# Designing a nanobody against a DUF1828 domain

A tyrosine stands among the isoleucines of a strand in our target, a DUF1828 domain-containing protein from the Bacteroidota/Chlorobiota group. The binder is a nanobody. All structures and binding outcomes here come from computer prediction, and none from experiment.

Target sequence: MKSKASWVELYRNKKGVIYQCENTHKFIVEFGGTTTFFTFQQFKDFGRVIAQINLNVMLERIERAFDVEIIYLPQNDQIYQLEVCEVYYLKDLLAGAKAFLELNSLLHELAISAFETENCSIA

Starting nanobody: QVQLQESGGGLVQAGGSLRLSCAASGSSLIRLNMGWYRQAPGKEREQVAGILINGRTGYADSVKGRFTISRDNDTVYLQMNSLKPEDTAVYYCAAKYYDVSRGGRRYDYWGQGTQVTVSS

Modelled complex:
């Protein structure tokens, strides 16, 4: 992990890390060797899509172990190709970042209302 | 607009071979999660093969060892060998993905299908 002077780490797990830039307030997601920069609205929309992916449905495709979810981010010119394990860790990463933001932002809690309940990352 | 077009279907004797093609236009996303599906009359559509961008492939048990999926640029192929009457169906290629822009909708793109008929 190299120095990123204006980036505050929100949450990290085995597969990635999420930062927020102090200067621009943009979110930075490093996951699976990919780095994606999000505005607040883009980050909120990304989190919503990842949260709605049903892991049980993916696991029921066990004979088709190569089935993946393709997540297209046209405004970021990015494509995520996610296997079940990657979806699991990405859900965890986003949930952890949301919990960190909620703990550190009493006055701005309403502006971050798209994030659900505070949960510790105990995968 | 994303478009998929199948070709290569037809009538073949049991034990014979056919090669299906699926030409993709409009978006390179189609190549990332392409698959072949089939639907026999009165049955649900089922996936028979899939191919990932890294070249990994997967097959339904009913076709393993007989069918081979491959890709060349914007075209995905299904080589079907040792065909059986049970393989008679309309074969479709498809691409499926989520688009985070506009509310995170799931998109399923399908070709129009190509008929494969295997006679005994």
């Amino acid at each position: 992990m190299k120095s990123k002077a204006s980036w505050v780490e929100l949450y990290r797990n085995k597969k990635g890390v999420i930062y927020q830039c102090e200067n621009t307030h943009k979110f930075i997601v490093e996951f699976g060797g990919t780095t994606t920069f999000f505005t607040f609205q883009q980050f909120k929309d990304f989190g919503r899509v990842i949260a709605q992916i049903n892991l049980n449905v993916m696991l029921e495709r066990i004979e088709r172990a190569f089935d993946v979810e393709i997540i297209y981010l046209p405004q970021n010119d990015q494509i995520y190709q996610l296997e079940v394990c990657e979806v699991y860790y990405l859900k965890d990463l986003l949930a952890g970042a949301k919990a960190f933001l909620e703990l550190n932002s009493l006055l701005h809690e309403l502006a971050i209302s798209a994030f659900e309940t505070e949960n510790c990352s105990i995968a | 607009q994303v478009q998929l077009q199948e070709s290569g279907g037809g009538l073949v004797q049991a034990g014979g071979s056919l090669r299906l093609s699926c030409a993709a236009s409009g978006s390179s996303l189609i190549r990332l999660n392409m698959g072949w599906y089939r639907q026999a009359p009165g049955k649900e559509r089922e996936q028979v093969a899939g191919i990932l961008i890294n070249g990994r492939t997967g097959y339904a048990d009913s076709v393993k060892g007989r069918f081979t999926i491959s890709r060349d640029n914007d075209t995905v192929y299904l080589q079907m060998n040792s065909l059986k009457p049970e393989d008679t169906a309309v074969y479709y290629c498809a691409a499926k993905y989520y688009d985070v822009s506009r509310g995170g909708r799931r998109y399923d793109y399908w070709g129009q299908g190509t008929q494969v008929t295997v006679s005994s």

Numbering runs straight along each chain, without an antibody scheme. That tyrosine is target Y72, and the nanobody's CDR3 loop pairs with its strand through backbone hydrogen bonds. Each candidate is compared with the parent sequence, the best design so far. Mutations are always in the binder.

## 1. Y98->P

Y98->P, in CDR3, is predicted to diminish binding sharply. The tyrosine rests against target V49, Q52, I53, E69 and I71, and its backbone bonds to I70 and Y72. With proline, the model cannot place the binder reliably. Losing both the aromatic ring and the backbone NH probably undermines this anchor.

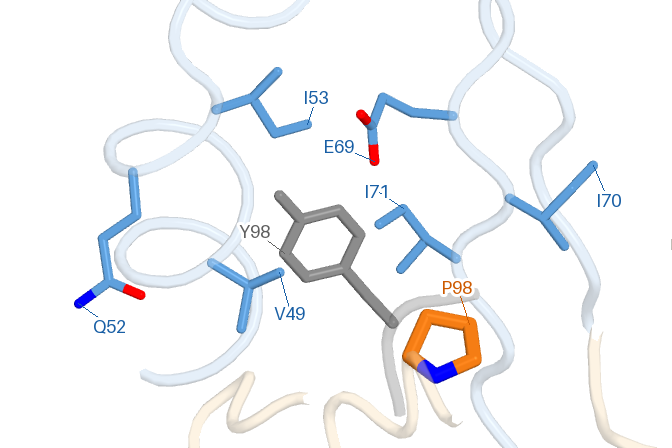
Y98->P beside target V49, I53, I70 and I71, with the old side chain gray, the new one orange and target residues blue. Only one of the repeated predictions is pictured each time, with dashes for its possible hydrogen bonds; only those that persist from model to model count as bonds in the text.

## 2. N33->D

Computed binding goes down with N33->D in CDR1. The asparagine touches target I70 and hydrogen-bonds to the V68 backbone, whereas the mutant has no dependable pose. A negative charge may be costly beside these nonpolar residues.

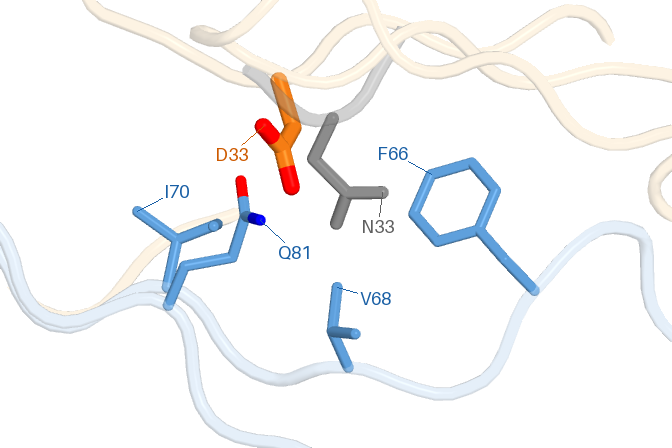
N33->D near target V68 and I70.

## 3. M34->S

M34->S, also in CDR1, gives a better predicted binder. Neither side chain keeps contact with the target, so the effect is presumably indirect. Elsewhere, binder Q47 meets target A65, and binder D61 gains a salt bridge to target R64. This candidate becomes the parent sequence.

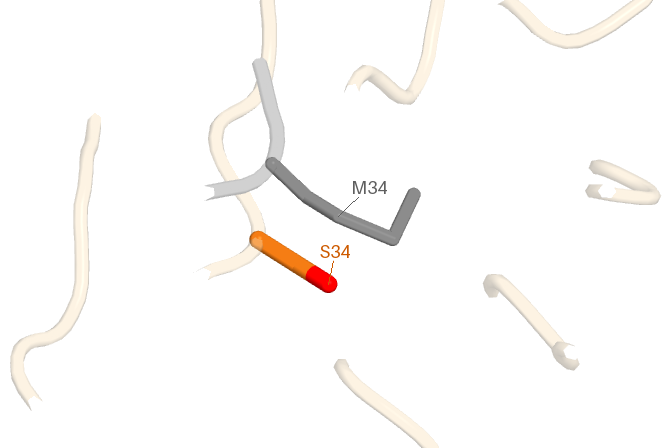
M34->S, with no target residue near enough to draw.

## 4. Y97->F

Y97->F in CDR3 leaves predicted affinity about level. Tyrosine touches target I70 and Y72, while phenylalanine keeps only I70. Binder L32 picks up Y72, and a few other contacts lapse. The hydroxyl seems dispensable, but the parent sequence keeps Y97.

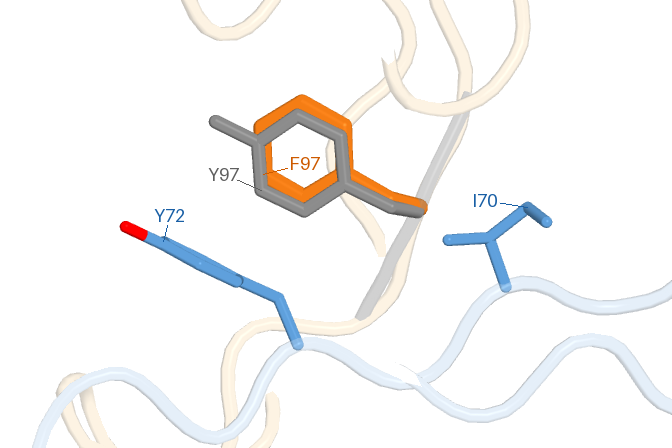
Y97->F beside target I70 and Y72.

## 5. Y59->R

Y59->R, in CDR2, is predicted to weaken binding. The tyrosine only grazes target R64 and A65, and the mutant yields no trustworthy pose. Repulsion between the new arginine and R64 is one possible cause.

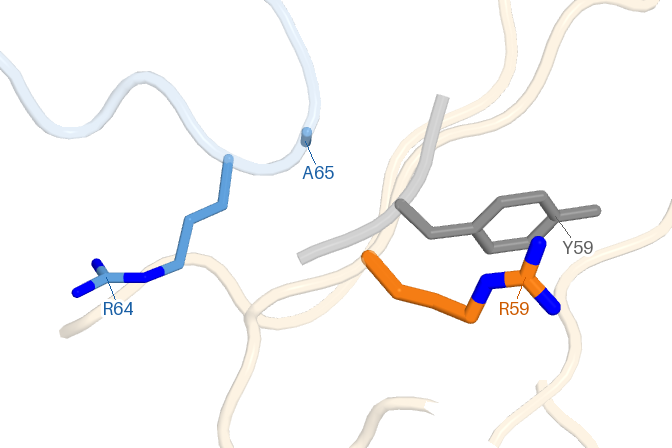
Y59->R near target R64 and A65.

## 6. V100->E

Predicted affinity is far lower with V100->E in CDR3. The valine nestles among target D45, F46, V49 and L73, with its backbone bonded to Y72. Glutamate leaves the binder's placement uncertain, probably because it brings a charge into a mostly hydrophobic pocket already bordered by an acid.

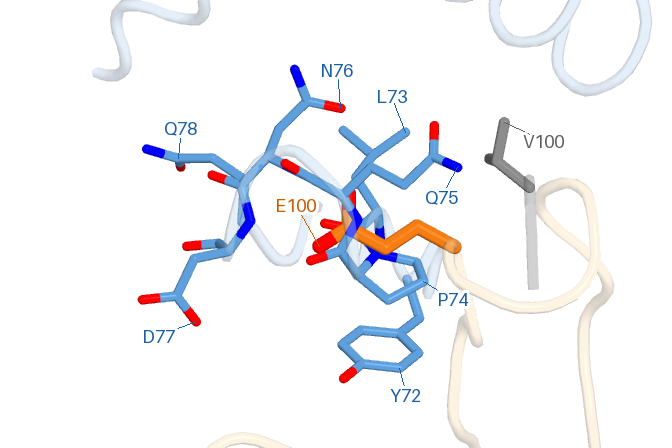
V100->E, overlaid on the parent's pose, near target Y72, L73 and P74.

## 7. Y98->H

Y98->H makes a much poorer predicted binder. In this parent, the tyrosine covers target V49, I53 and I71 and pairs with I70 and Y72. Histidine, unlike proline, retains the backbone NH, yet again no reliable pose emerges. The patch therefore seems to need a larger, more hydrophobic ring.

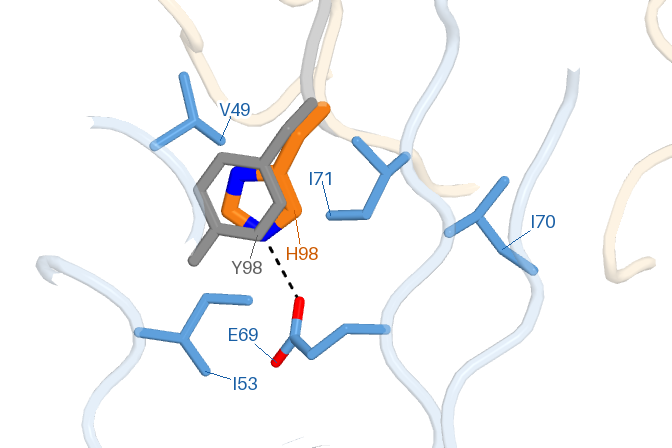
Y98->H among target V49, I53 and I71.

## 8. N33->T and G58->Y

Together, N33->T in CDR1 and G58->Y in CDR2 are predicted to boost binding greatly. N33 leans on target I70, while threonine only brushes I70 and Q81. G58 hardly reaches target A65 and F66, but tyrosine lies against both. Binder R31 and L32 gain contacts with I79 and Y72 respectively, while L29 leaves I79 and the D61 salt bridge disappears.

Covering a nonpolar loop with a ring is a plausible gain, though neither mutation is tested alone. Both enter the parent sequence.

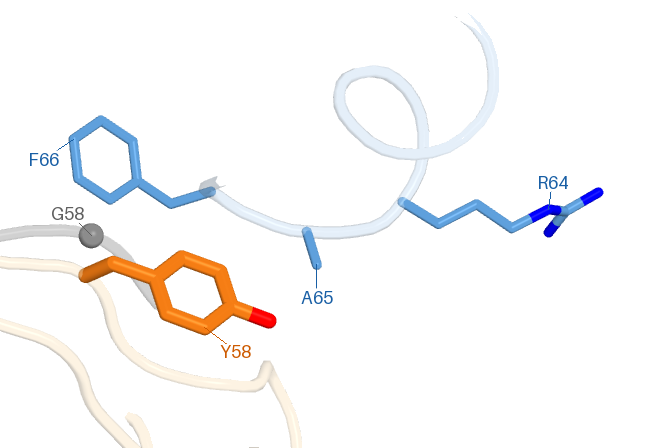
G58->Y beside target R64, A65 and F66.

## 9. R106->K

With R106->K in CDR3, computed binding hardly moves. Both residues form a salt bridge with target E69 and sit near the like charge of R61, although binder L29 loses touch with Y72. Either positive side chain appears to serve, and R106 stays.

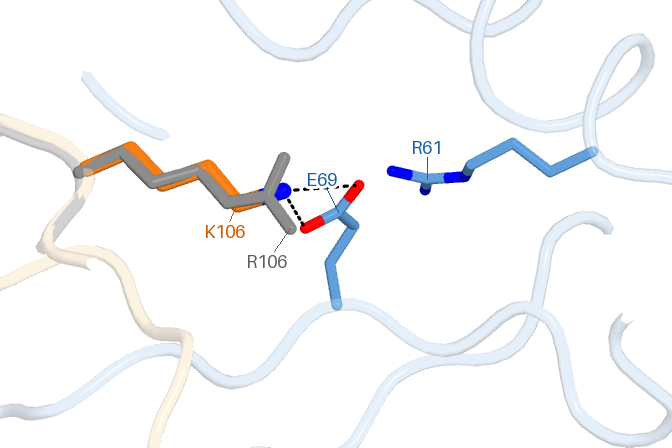
R106->K near target R61 and E69.

## 10. I53->D

I53->D, in CDR2, is predicted to strengthen binding. The isoleucine touches target Q81 and bonds to it through the binder's backbone. Aspartate keeps both interactions and adds another hydrogen bond, probably because its carboxylate suits the glutamine's amide. Binder R31 also gains a bond to the target I79 backbone, and R56 settles against E83. D53 is carried forward.

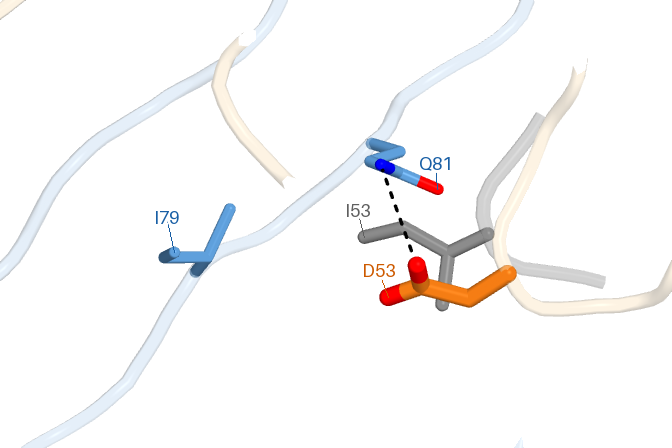
I53->D beside target I79 and Q81.

## 11. R31->L

Computed binding drops steeply with R31->L in CDR1. The arginine lies on target I79 and bonds to that residue's backbone, while its own backbone bonds to Q81. Leucine holds none of these contacts. Binder T33 gains I70, but L32 leaves Y72, and L52 and R56 lose packing against E83. A hydrophobic side chain here may shift the loop.

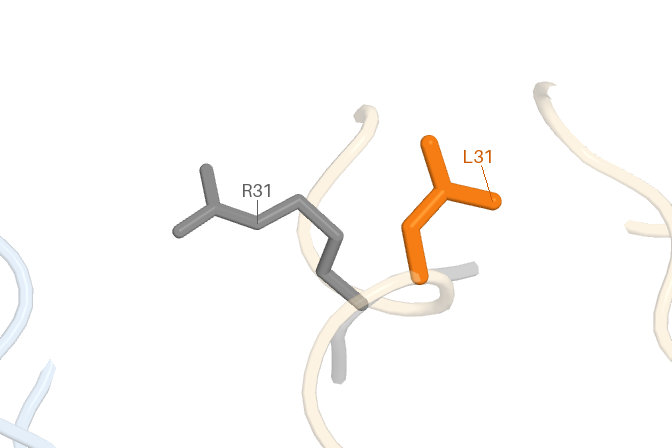
R31->L, with the parent overlaid on the new pose and no target residue close enough to show.

## 12. R31->M

R31->M is also a far poorer predicted binder. Methionine is flexible like arginine, yet it too loses target I79 and Q81. Binder L32 slips from Y72 and I79, and L52 from E83. A long, flexible chain apparently does not suffice.

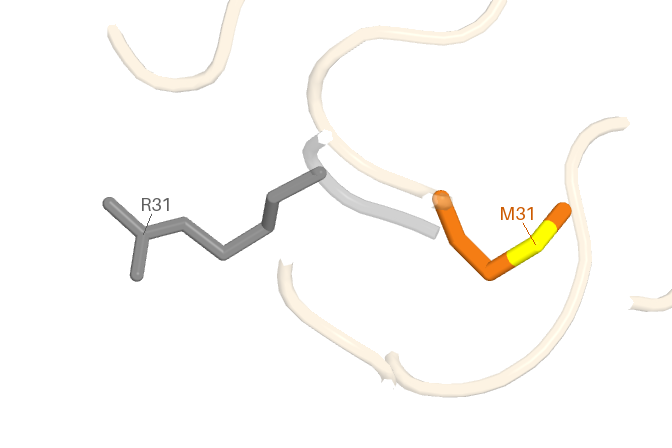
R31->M, with the parent superposed on the new pose and no target residue within drawing range.

## 13. N54->H and S101->V

Pairing N54->H in CDR2 with S101->V in CDR3 lowers predicted affinity. Histidine gives up the asparagine's faint contact with target E83, while valine touches P74 and Q75 just as serine does. Binder V100 loses F46, although R56 gains a salt bridge to E86 and Y98 reaches Q52. These mixed changes do not clearly explain the decline or single out either mutation.

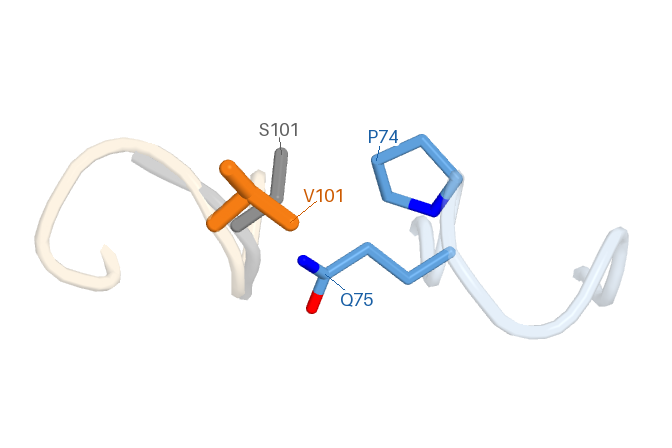
S101->V beside target P74 and Q75.

## 14. R31->S

R31->S has little effect on predicted binding. Serine loses the hydrogen bond to the target I79 backbone, but still touches I79 and keeps the backbone bond to Q81. Set against leucine and methionine, this suggests that polarity matters more here than length or charge. The parent sequence retains R31.

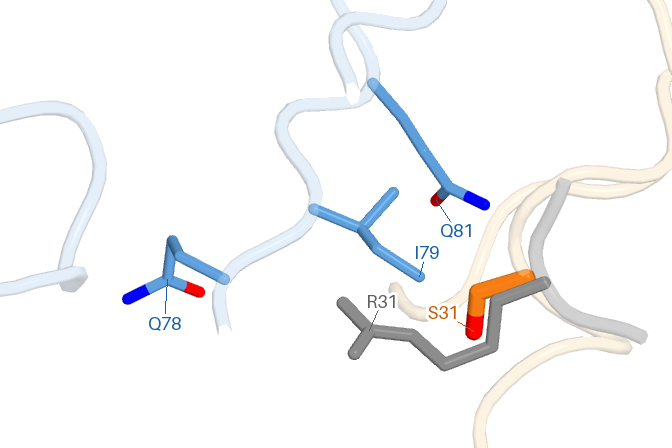
R31->S near target Q78, I79 and Q81.

## 15. K96->S and Y97->H

The CDR3 pair K96->S and Y97->H is predicted to weaken binding severely. Serine, like lysine, only skims target I70, and histidine retains the tyrosine's contacts with I70 and Y72. Binder Q47 gains F66, but R31 loses its bond to I79, and L52 and R56 lose packing on E83. Histidine may be too polar here, or lysine may support the loop; the two cannot be separated.

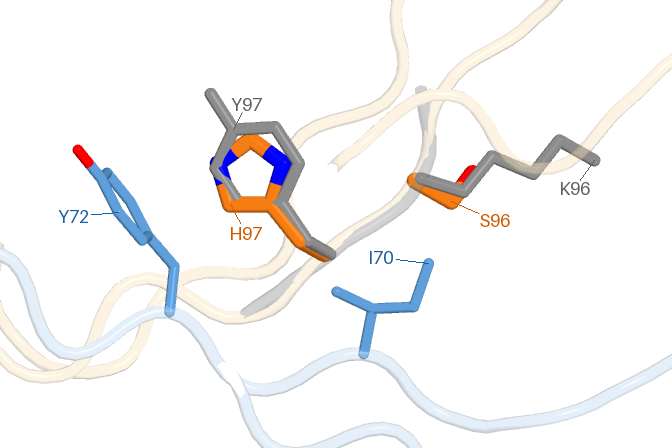
K96->S and Y97->H near target I70 and Y72.

## 16. S101->G and R106->P

Computed binding falls a long way with S101->G and R106->P, both in CDR3. Serine's contacts with target P74 and Q75 dwindle to glycine's light touch on Y72 and P74. Proline forfeits the E69 salt bridge and merely grazes Q52. Binder Y98 gains Q52, but L29, R31 and L52 each lose an interaction. Both mutations could reshape the loop, so neither takes the blame alone.

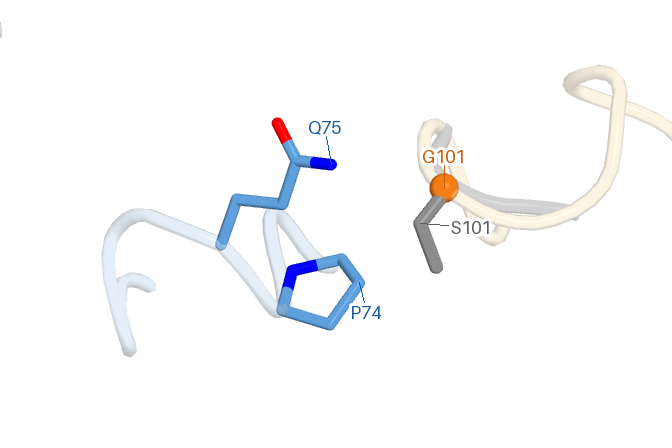
S101->G beside target P74 and Q75.

## What this target wants

The best design is candidate 10, which carries N33->T, M34->S, I53->D and G58->Y. Its predicted affinity is far higher than the starting nanobody's, and its interface is modelled with confidence.

Final nanobody: QVQLQESGGGLVQAGGSLRLSCAASGSSLIRLTSGWYRQAPGKEREQVAGILDNGRTYYADSVKGRFTISRDNDTVYLQMNSLKPEDTAVYYCAAKYYDVSRGGRRYDYWGQGTQVTVSS

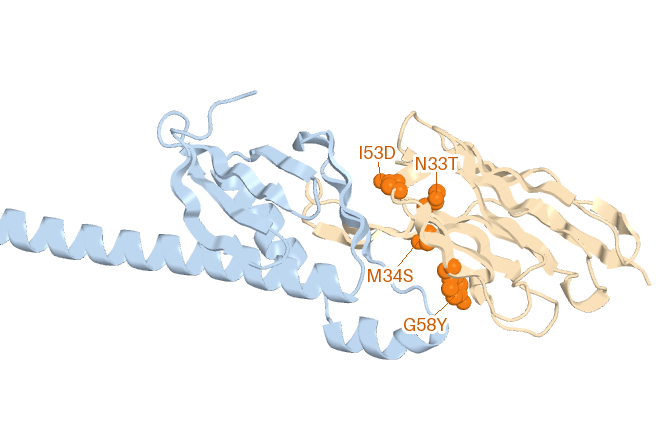
The final complex, with the target pale blue, the binder pale orange and the mutated side chains as orange spheres.

The predictions favor a CDR3 that pairs with the backbone of target I70 and Y72. Binder Y98 supplies a large ring over target V49, I53 and I71, and V100 a compact hydrophobic group against F46 and L73. Tyrosine or phenylalanine serves at binder 97, and arginine or lysine at 106, facing target E69.

Around this core, the models favor aspartate at binder 53 for target Q81, arginine or serine at 31 beside target I79, and serine at 34. Tyrosine at 58, covering target A65 and F66, is favored in combination with threonine at 33. Binder L29, L32 and L52 add nonpolar contacts, and R56 forms a salt bridge with target E83.

The predictions argue against proline or histidine at binder 98, glutamate at 100, aspartate at 33, arginine at 59, and leucine or methionine at 31. They also disfavor the paired mutations at 54 and 101, 96 and 97, and 101 and 106, whose individual effects remain unknown.